Nanobody substitutions against a DUF2283 domain-containing protein

The surface that the nanobody covered on this DUF2283 domain-containing protein was a patch of beta strands and their adjoining loops, with hydrophobic side chains in the middle and many acidic ones around them. Structures and effects on binding all came from computational prediction, and none was measured.

Target sequence: MEKKMKFFFDKEGDILDISLGEPEEATSNEIGDDIIIRMNAENEIVGVTVLNFEKRFEKSKIEEDLPLYAKFSLIQS

Starting nanobody: EVQLVESGGGLVQAGGSLRLSCAASGRTFSILAMGWFRQAPGKERTFVARIMWKSGTTYYADSVKGRFTISRDNAKNTVYLQMNSLKPEDTAIYYCAALASDSTSSPSLYWGQGTQVTVSS

Computed backbone of the complex, before any changes:
């Protein structure tokens, strides 16, 4: 199921949130490394919250892995 | 809504100790993580410590590692910061923060009003 992606960054808390689709009931679970995923009743990922986000790029580090796979489609206008 | 109430701040001599507490309350919510930030006059608010609520995993800023210990009491929705070997540079307003959600939206970050910690030499 394709869902529109939104990003939100809380700079004071250093938190990046990625939301997929419209708000819906979901359960949040820690998956390690300061990452929390939200899953709906159909076990679809509907959000990802990354804590300590900017901190991960100190000391000239330029990339980080998320333990997720994704398939993207361009939203046609 | 989540409301956070800090306590335990005060004046202490260098080398001393203080214990901060922060209790979360409010309507239906799940706490995902809680932590502490601090802000010295004229400076940006900076990270001090965080505890992941389910696992109890802790994270500390380098400047406090080994001196501060974060802990929580899940039953009371309360996080604690034990501050030992305090230094004048630890002087700041300490803010409690909680990452919480009501199960239908993205988690939100909530802040307390802050409690002053002053370390005299």
């Amino acid at each position: 199921m394709e869902k529109k992606m939104k990003f939100f960054f809380d700079k004071e808390g250093d938190i990046l949130d990625i939301s997929l689709g419209e708000p819906e009931e979901a359960t949040s679970n820690e998956i390690g490394d300061d990452i929390i995923i939200r899953m709906n009743a159909e076990n679809e990922i509907v959000g990802v919250t990354v804590l300590n986000f900017e901190k991960r790029f100190e000391k000239s580090k330029i990339e980080e892995d998320l333990p997720l796979y994704a398939k993207f489609s361009l939203i046609q206008s | 809504e989540v409301q956070l109430v800090e306590s335990g701040g005060g004046l202490v001599q260098a080398g001393g100790s203080l214990r901060l507490s922060c209790a979360a309350s409010g309507r239906t919510f799940s706490i995902l993580a809680m932590g502490w930030f601090r802000q010295a006059p004229g400076k940006e608010r900076t990270f001090v410590a965080r505890i992941m609520w389910k696992s109890g995993t802790t994270y500390y800023a380098d400047s406090v590692k080994g001196r501060f210990t974060i802990s929580r009491d899940n039953a009371k929705n309360t996080v604690y910061l034990q501050m030992n070997s305090l230094k004048p540079e630890d002087t700041a307003i300490y803010y409690c923060a909680a990452l919480a959600s009501d199960s239908t939206s993205s988690p939100s970050l909530y802040w307390g009003q802050g409690t002053q910690v002053t370390v005299s030499s």

Numbering is sequential along each chain, with no antibody scheme applied. At the start, nanobody L32, M52 and L99 lay against target I36 and L51, CDR2 hydrogen-bonded to target E30, and CDR3 stretched from target A26 past R38 to I15. Each mutant was made from the best design so far, called the parent, and compared with it. All substitutions were in the nanobody.

The predicted verdict on K54R+L109F was reduced binding. K54 in CDR2 had bonded to target E30 through the backbone, and L109 in CDR3 had rested on target I15. The mutant could not be placed reliably on the target, so the cost could not be assigned to either larger side chain.

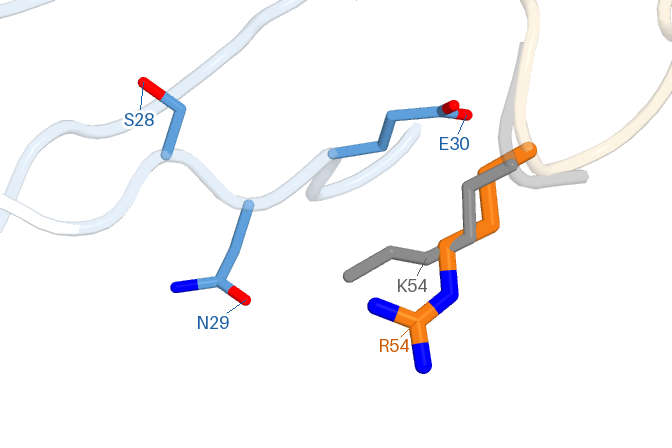
K54R beside target S28, N29 and E30, with the old side chain gray, the new one orange and target residues blue. Here and below, any dashes link polar atoms that lie close in one sampled model; the text goes by what most predictions agree on, which may be fewer bonds.

According to the structural model, Y59W+T104F increased binding to the target. In CDR2, Y59 had lain against target D34, whereas W59 lay against target K55. In CDR3, T104 had only grazed the target's P23–E25 loop, while F104 settled onto E24 and E25, probably because a broad ring can cover the nonpolar stems of glutamates. Nanobody L99 also gained contact with target I15. This mutant became the parent.

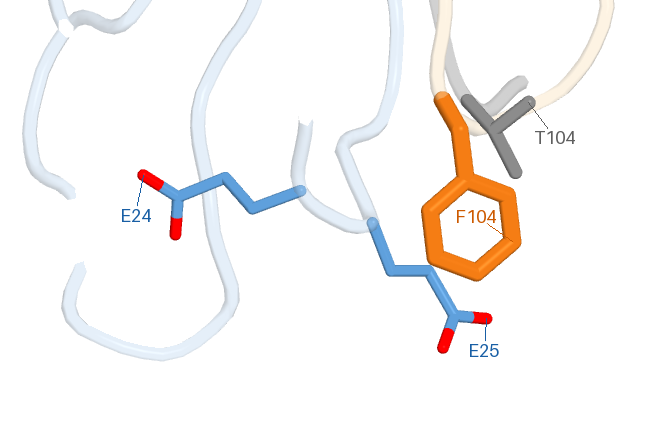
T104F with target E24 and E25.

Judged against the parent, the M52Q+F104S mutant's predicted hold on the target was far looser. M52 in CDR2 had nestled among target E30, I36 and L51, and F104 had covered target E24 and E25. No dependable binding pose remained. Both substitutions replaced a nonpolar contact surface with a polar group, and either could have been responsible.

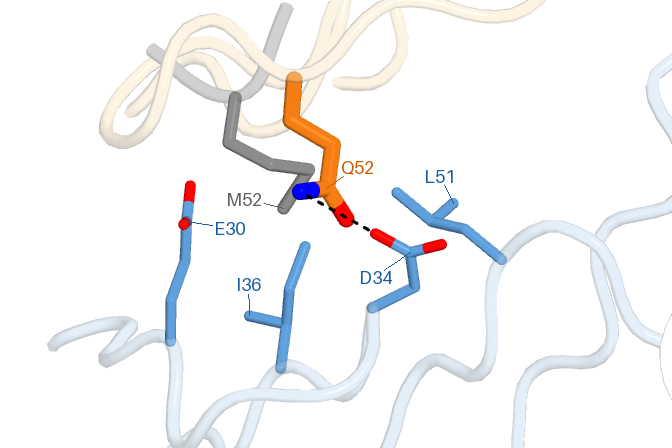
M52Q with target E30, D34, I36 and L51.

Mutant S105D+P107D showed a large loss in predicted affinity. In the parent's CDR3, S105 brushed target R38 and P107 leaned on it. The model found no convincing complex with the aspartates. Although they might have paired with that arginine, they also brought negative charge to an acidic surface and removed a proline that may have shaped the loop.

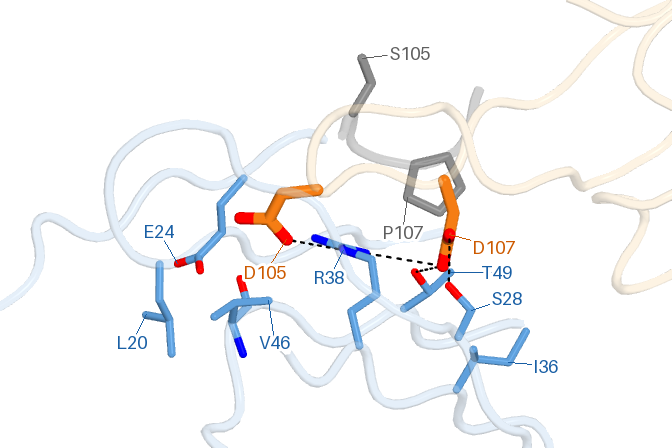
S105D and P107D among target residues including E24, I36, R38 and T49.

For L99W+P107H, the computed verdict was greatly reduced binding. L99 in CDR3 had bridged target I15 and L51, and P107 had sat against target R38. The mutant's position on the target was uncertain. Two bulky rings may have been more than the space over the strands could take.

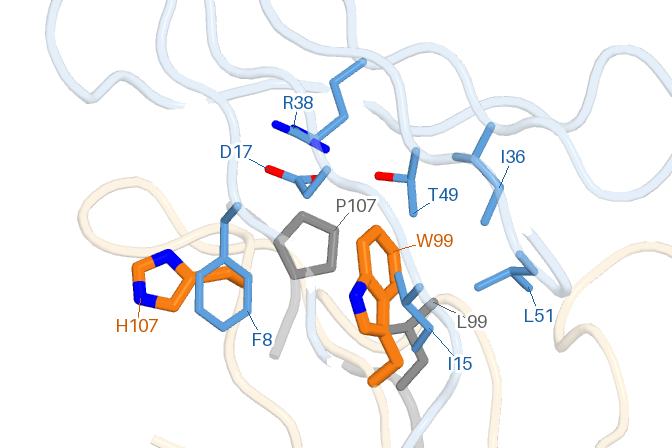
L99W and P107H among target residues including I15, R38, T49 and L51.

In the model, F104Y+L109R decreased binding to the target. Y104 kept the contact with target E25 and formed a backbone-to-backbone hydrogen bond with target E24. R109 traded the leucine's packing against target D10 and I15 for salt bridges to target D10 and E12, while nanobody S55 lost its backbone hydrogen bond to target E30. The new charge pairs apparently did not repay the losses, perhaps because exposed salt bridges compete with water.

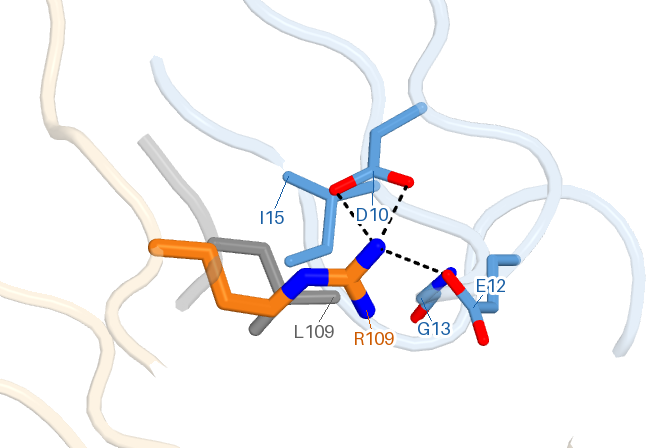
L109R with target D10, E12, G13 and I15.

Relative to the parent, P107T+L109R was predicted to hold the target much more loosely. P107 had been in contact with target R38, and L109 with target D10 and I15, but the mutant had no trustworthy pose. Since R109 had allowed a defined complex in the previous mutant, suspicion fell on the loss of the proline, though that was not tested alone.

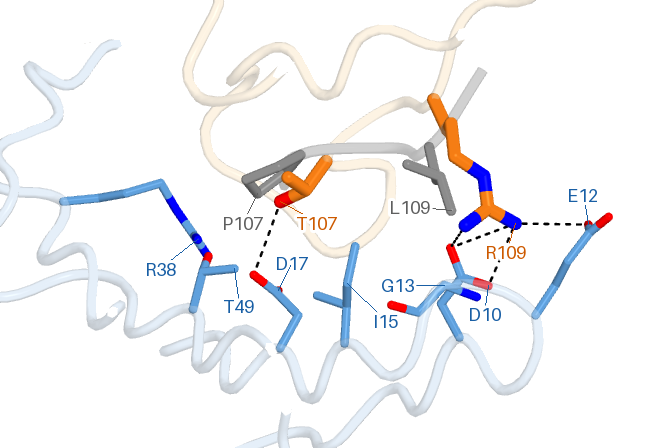
P107T and L109R among target residues including D10, E12, I15 and R38.

Mutant L32M+L109F came out with a large drop in computed affinity. L32 in CDR1 had fitted against target S28 and I36, and L109 against target D10 and I15. Both replacements were hydrophobic, yet the complex was left undefined, suggesting that shape mattered at one or both sites. L109F had now appeared in two weaker mutants, each time with another substitution.

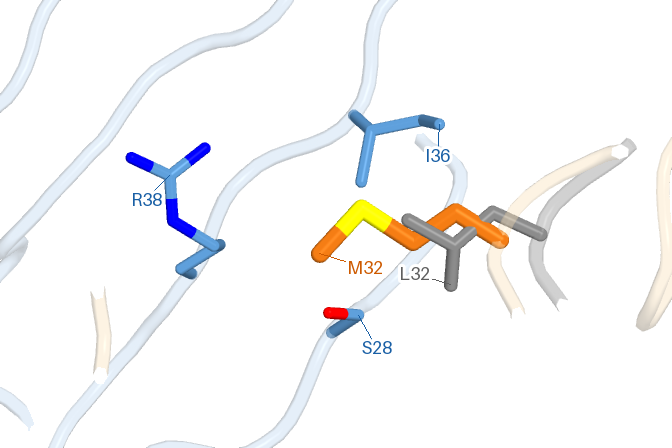
L32M with target S28, I36 and R38.

The modelled verdict on L32Y+M52Y was sharply reduced binding. The original side chains had both touched target I36, with L32 also reaching target S28 and M52 reaching target E30 and L51. No reliable arrangement emerged for the tyrosines, whose rigid rings may have crowded the same small patch.

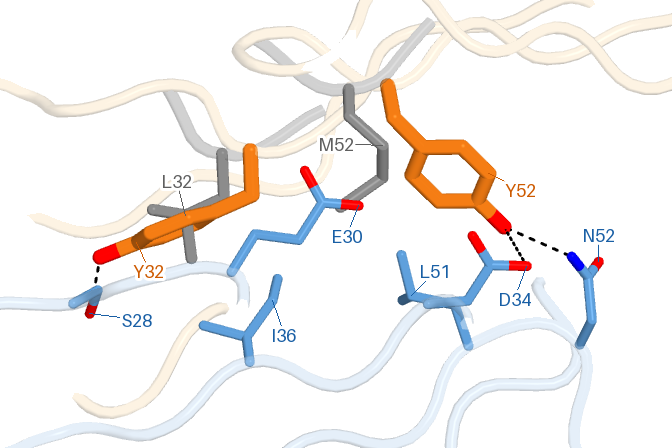
L32Y and M52Y among target residues including S28, E30, I36 and L51.

By the model's account, F104H+P107Y greatly decreased binding to the target. The phenylalanine over target E24 and E25 became a smaller, more polar ring, and the proline against target R38 became a much larger one. With the mutant's placement unresolved, the two effects could not be separated.

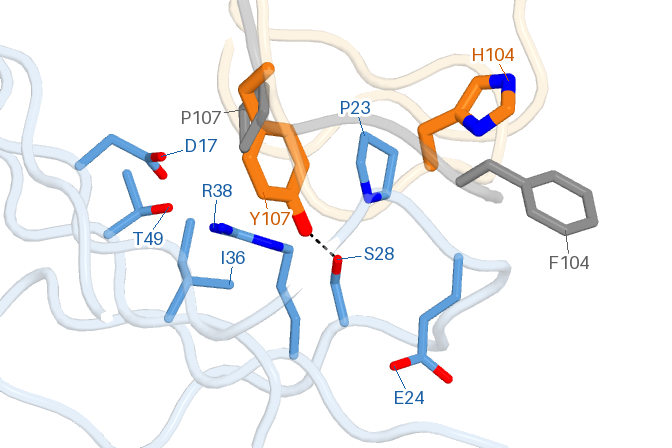
F104H and P107Y among target residues including P23, E24, R38 and T49.

Compared with the parent, the S106D mutant's expected grip on the target was far weaker. S106 in CDR3 had hydrogen-bonded to target D17 and R38, and this substitution alone left the model without a credible pose. A likely reason was repulsion between the new carboxylate and D17, which the nearby arginine did not offset.

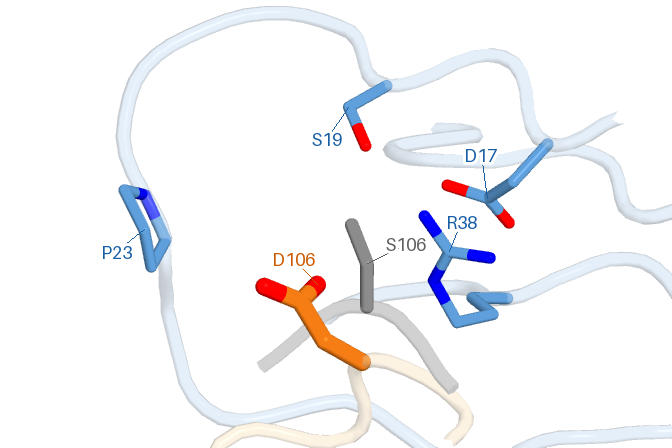
S106D with target D17, S19, P23 and R38.

Mutant S106K gave a gain in predicted affinity. The serine's hydrogen bonds to target D17 and R38 gave way to a lysine lying along target F8 and D17, and nanobody F104 gained a backbone-to-backbone hydrogen bond with target E24. The long aliphatic chain plausibly suited F8. Together with the aspartate result, this suggested that positive charge suited the surroundings of D17, although no salt bridge appeared. S106K was carried forward.

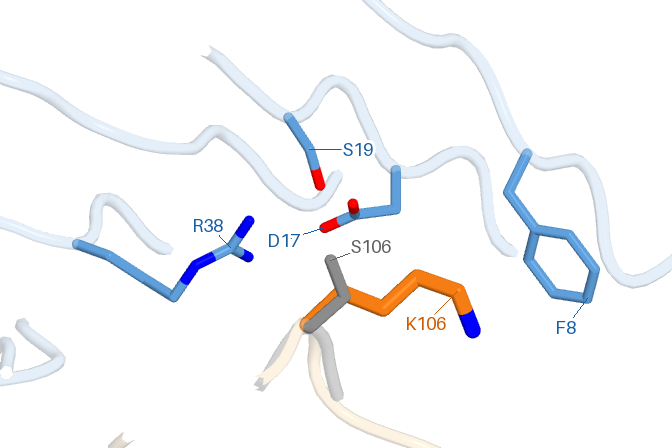
S106K with target F8, D17, S19 and R38.

On L99F, the predicted verdict was much reduced binding. The phenylalanine kept the leucine's contacts with target I15 and L51 and added target I36 and T49, but nanobody F104 lost its backbone bond to target E24. The ring may have wedged CDR3 slightly out of position, so that touching more of the target did not mean fitting it better.

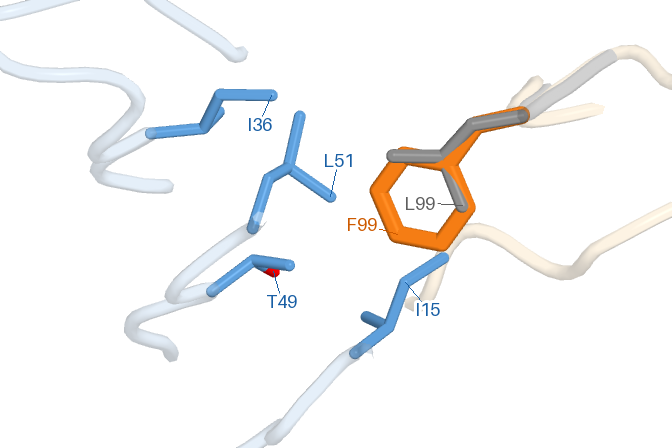
L99F with target I15, I36, T49 and L51.

The structural model indicated that L99G+S103G strongly decreased binding. L99 had covered target I15 and L51, and S103 in CDR3 had bonded backbone to backbone with target A26. The mutant had no well-defined pose. Glycine can still make a backbone bond but cannot replace a leucine's packing, which made L99G the likelier cause.

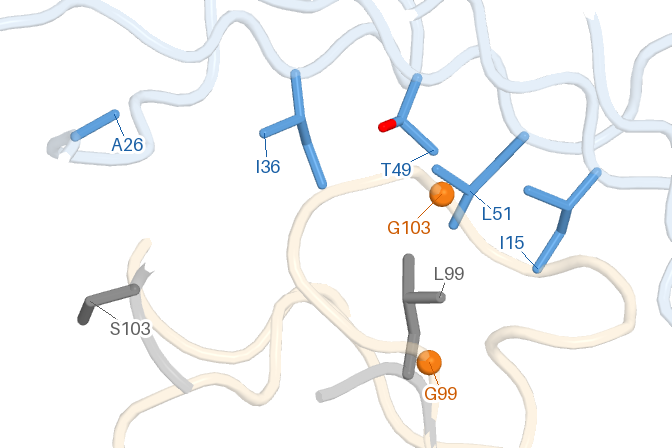
L99G and S103G, laid onto the parent's pose, with target I15, A26, I36, T49 and L51.

Set against the parent, the M52R+W53L mutant's modelled hold was far looser. M52 had contacted target E30, D34, I36 and L51, while W53 had only skimmed target E30. The mutant could not be positioned with any certainty. Despite the neighbouring acids, arginine may have been a poor match for I36 and L51, and the tryptophan may have supported CDR2 itself.

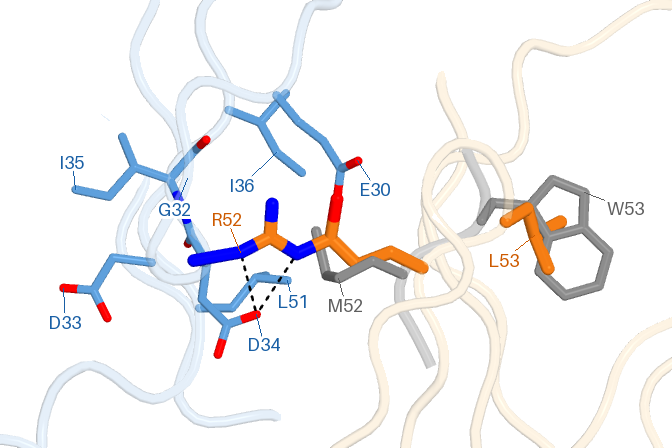
M52R and W53L among target residues including E30, D34, I36 and L51.

Mutant T57H+S103G registered a gain in computed affinity. T57 in CDR2 had made no lasting contact, whereas the longer H57 reached target D34 with a hydrogen bond. G103 preserved the backbone bond to target A26, so the serine side chain was not needed for it, though nanobody F104 lost its bond to target E24. Either the new hydrogen bond or a more pliable CDR3 could have helped, and both substitutions passed into the parent.

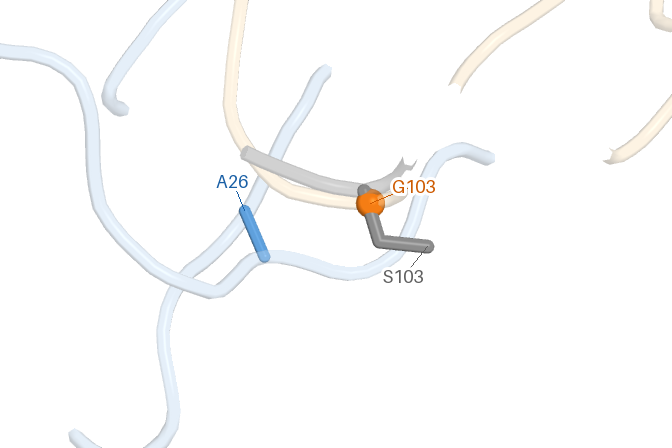
S103G with target A26.

The predicted verdict on W59Y was essentially unchanged binding. W59 had rested on target N52 and K55, while the restored tyrosine lay against target D34 and hydrogen-bonded to it. Nanobody L99 lost its contact with target I15. Each ring seemed to find comparable partners, hinting that T104F had supplied much of the earlier joint gain, albeit in a different background. The parent kept W59.

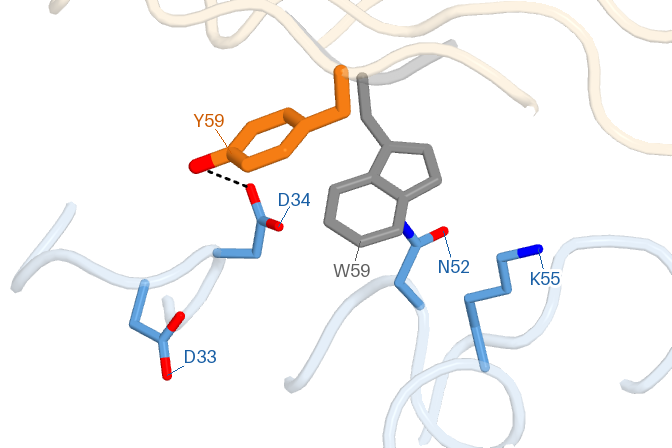
W59Y with target D33, D34, N52 and K55.

According to the model, S105G increased binding to the target. S105 had made only glancing contact with target P23 and R38, but G105 used its backbone to hydrogen-bond to R38 and to the backbone of target E24. Nanobody F47 also gained contact with target N52, and P107 with target T49. Removing the side chain probably let the loop bend closer to the target. This substitution was kept.

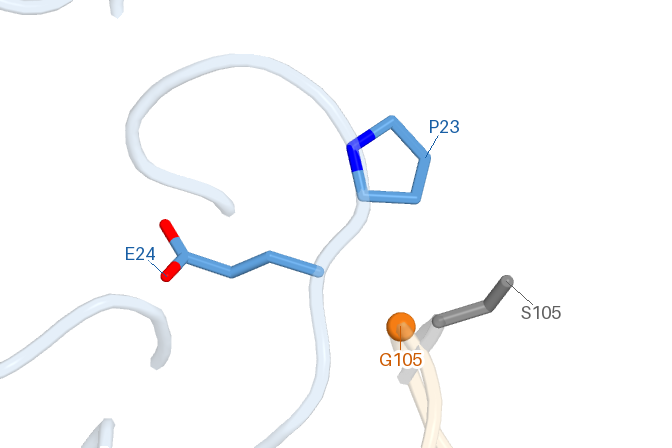
S105G with target P23 and E24.

The best design overall carried T57H+Y59W+S103G+T104F+S105G+S106K. It was predicted to bind far better than the starting nanobody, with a confidently modelled interface.

Final nanobody: EVQLVESGGGLVQAGGSLRLSCAASGRTFSILAMGWFRQAPGKERTFVARIMWKSGHTWYADSVKGRFTISRDNAKNTVYLQMNSLKPEDTAIYYCAALASDGFGKPSLYWGQGTQVTVSS

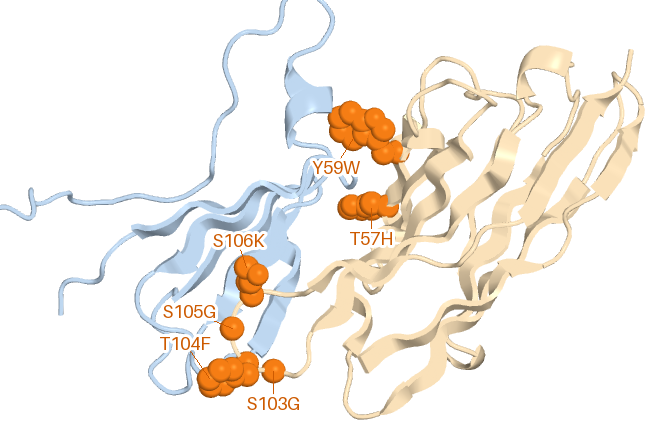
The whole final complex, with the target pale blue, the nanobody pale orange and side chains that differ from the start as orange spheres.

Overall, the predictions favored moderately sized aliphatic side chains over the target's hydrophobic centre: nanobody L32 and M52 on target I36, M52 and L99 on target L51, and L99 and L109 on target I15. In CDR3 they favored glycine at 105 and accepted it at 103, where backbone bonds held target E24, R38 and A26. They also favored phenylalanine at 104 over the target's P23–E25 loop, lysine at 106 along target F8 and D17, and proline at 107 against target R38 and T49.

At the edges, nanobody K54 and S55 kept their hydrogen bonds to target E30, framework R45 and D62 paired with target E12 and K59, and position 59 took tryptophan or tyrosine about equally well. H57 was retained, but its bond to target D34 was not among the final contacts.

The clearest things to avoid, by these predictions, were aspartate at nanobody position 106 and phenylalanine at 99. Every mutant that replaced nanobody L32, M52, P107 or L109 also fared worse, though always with a second substitution, so the case for keeping each of those was less direct.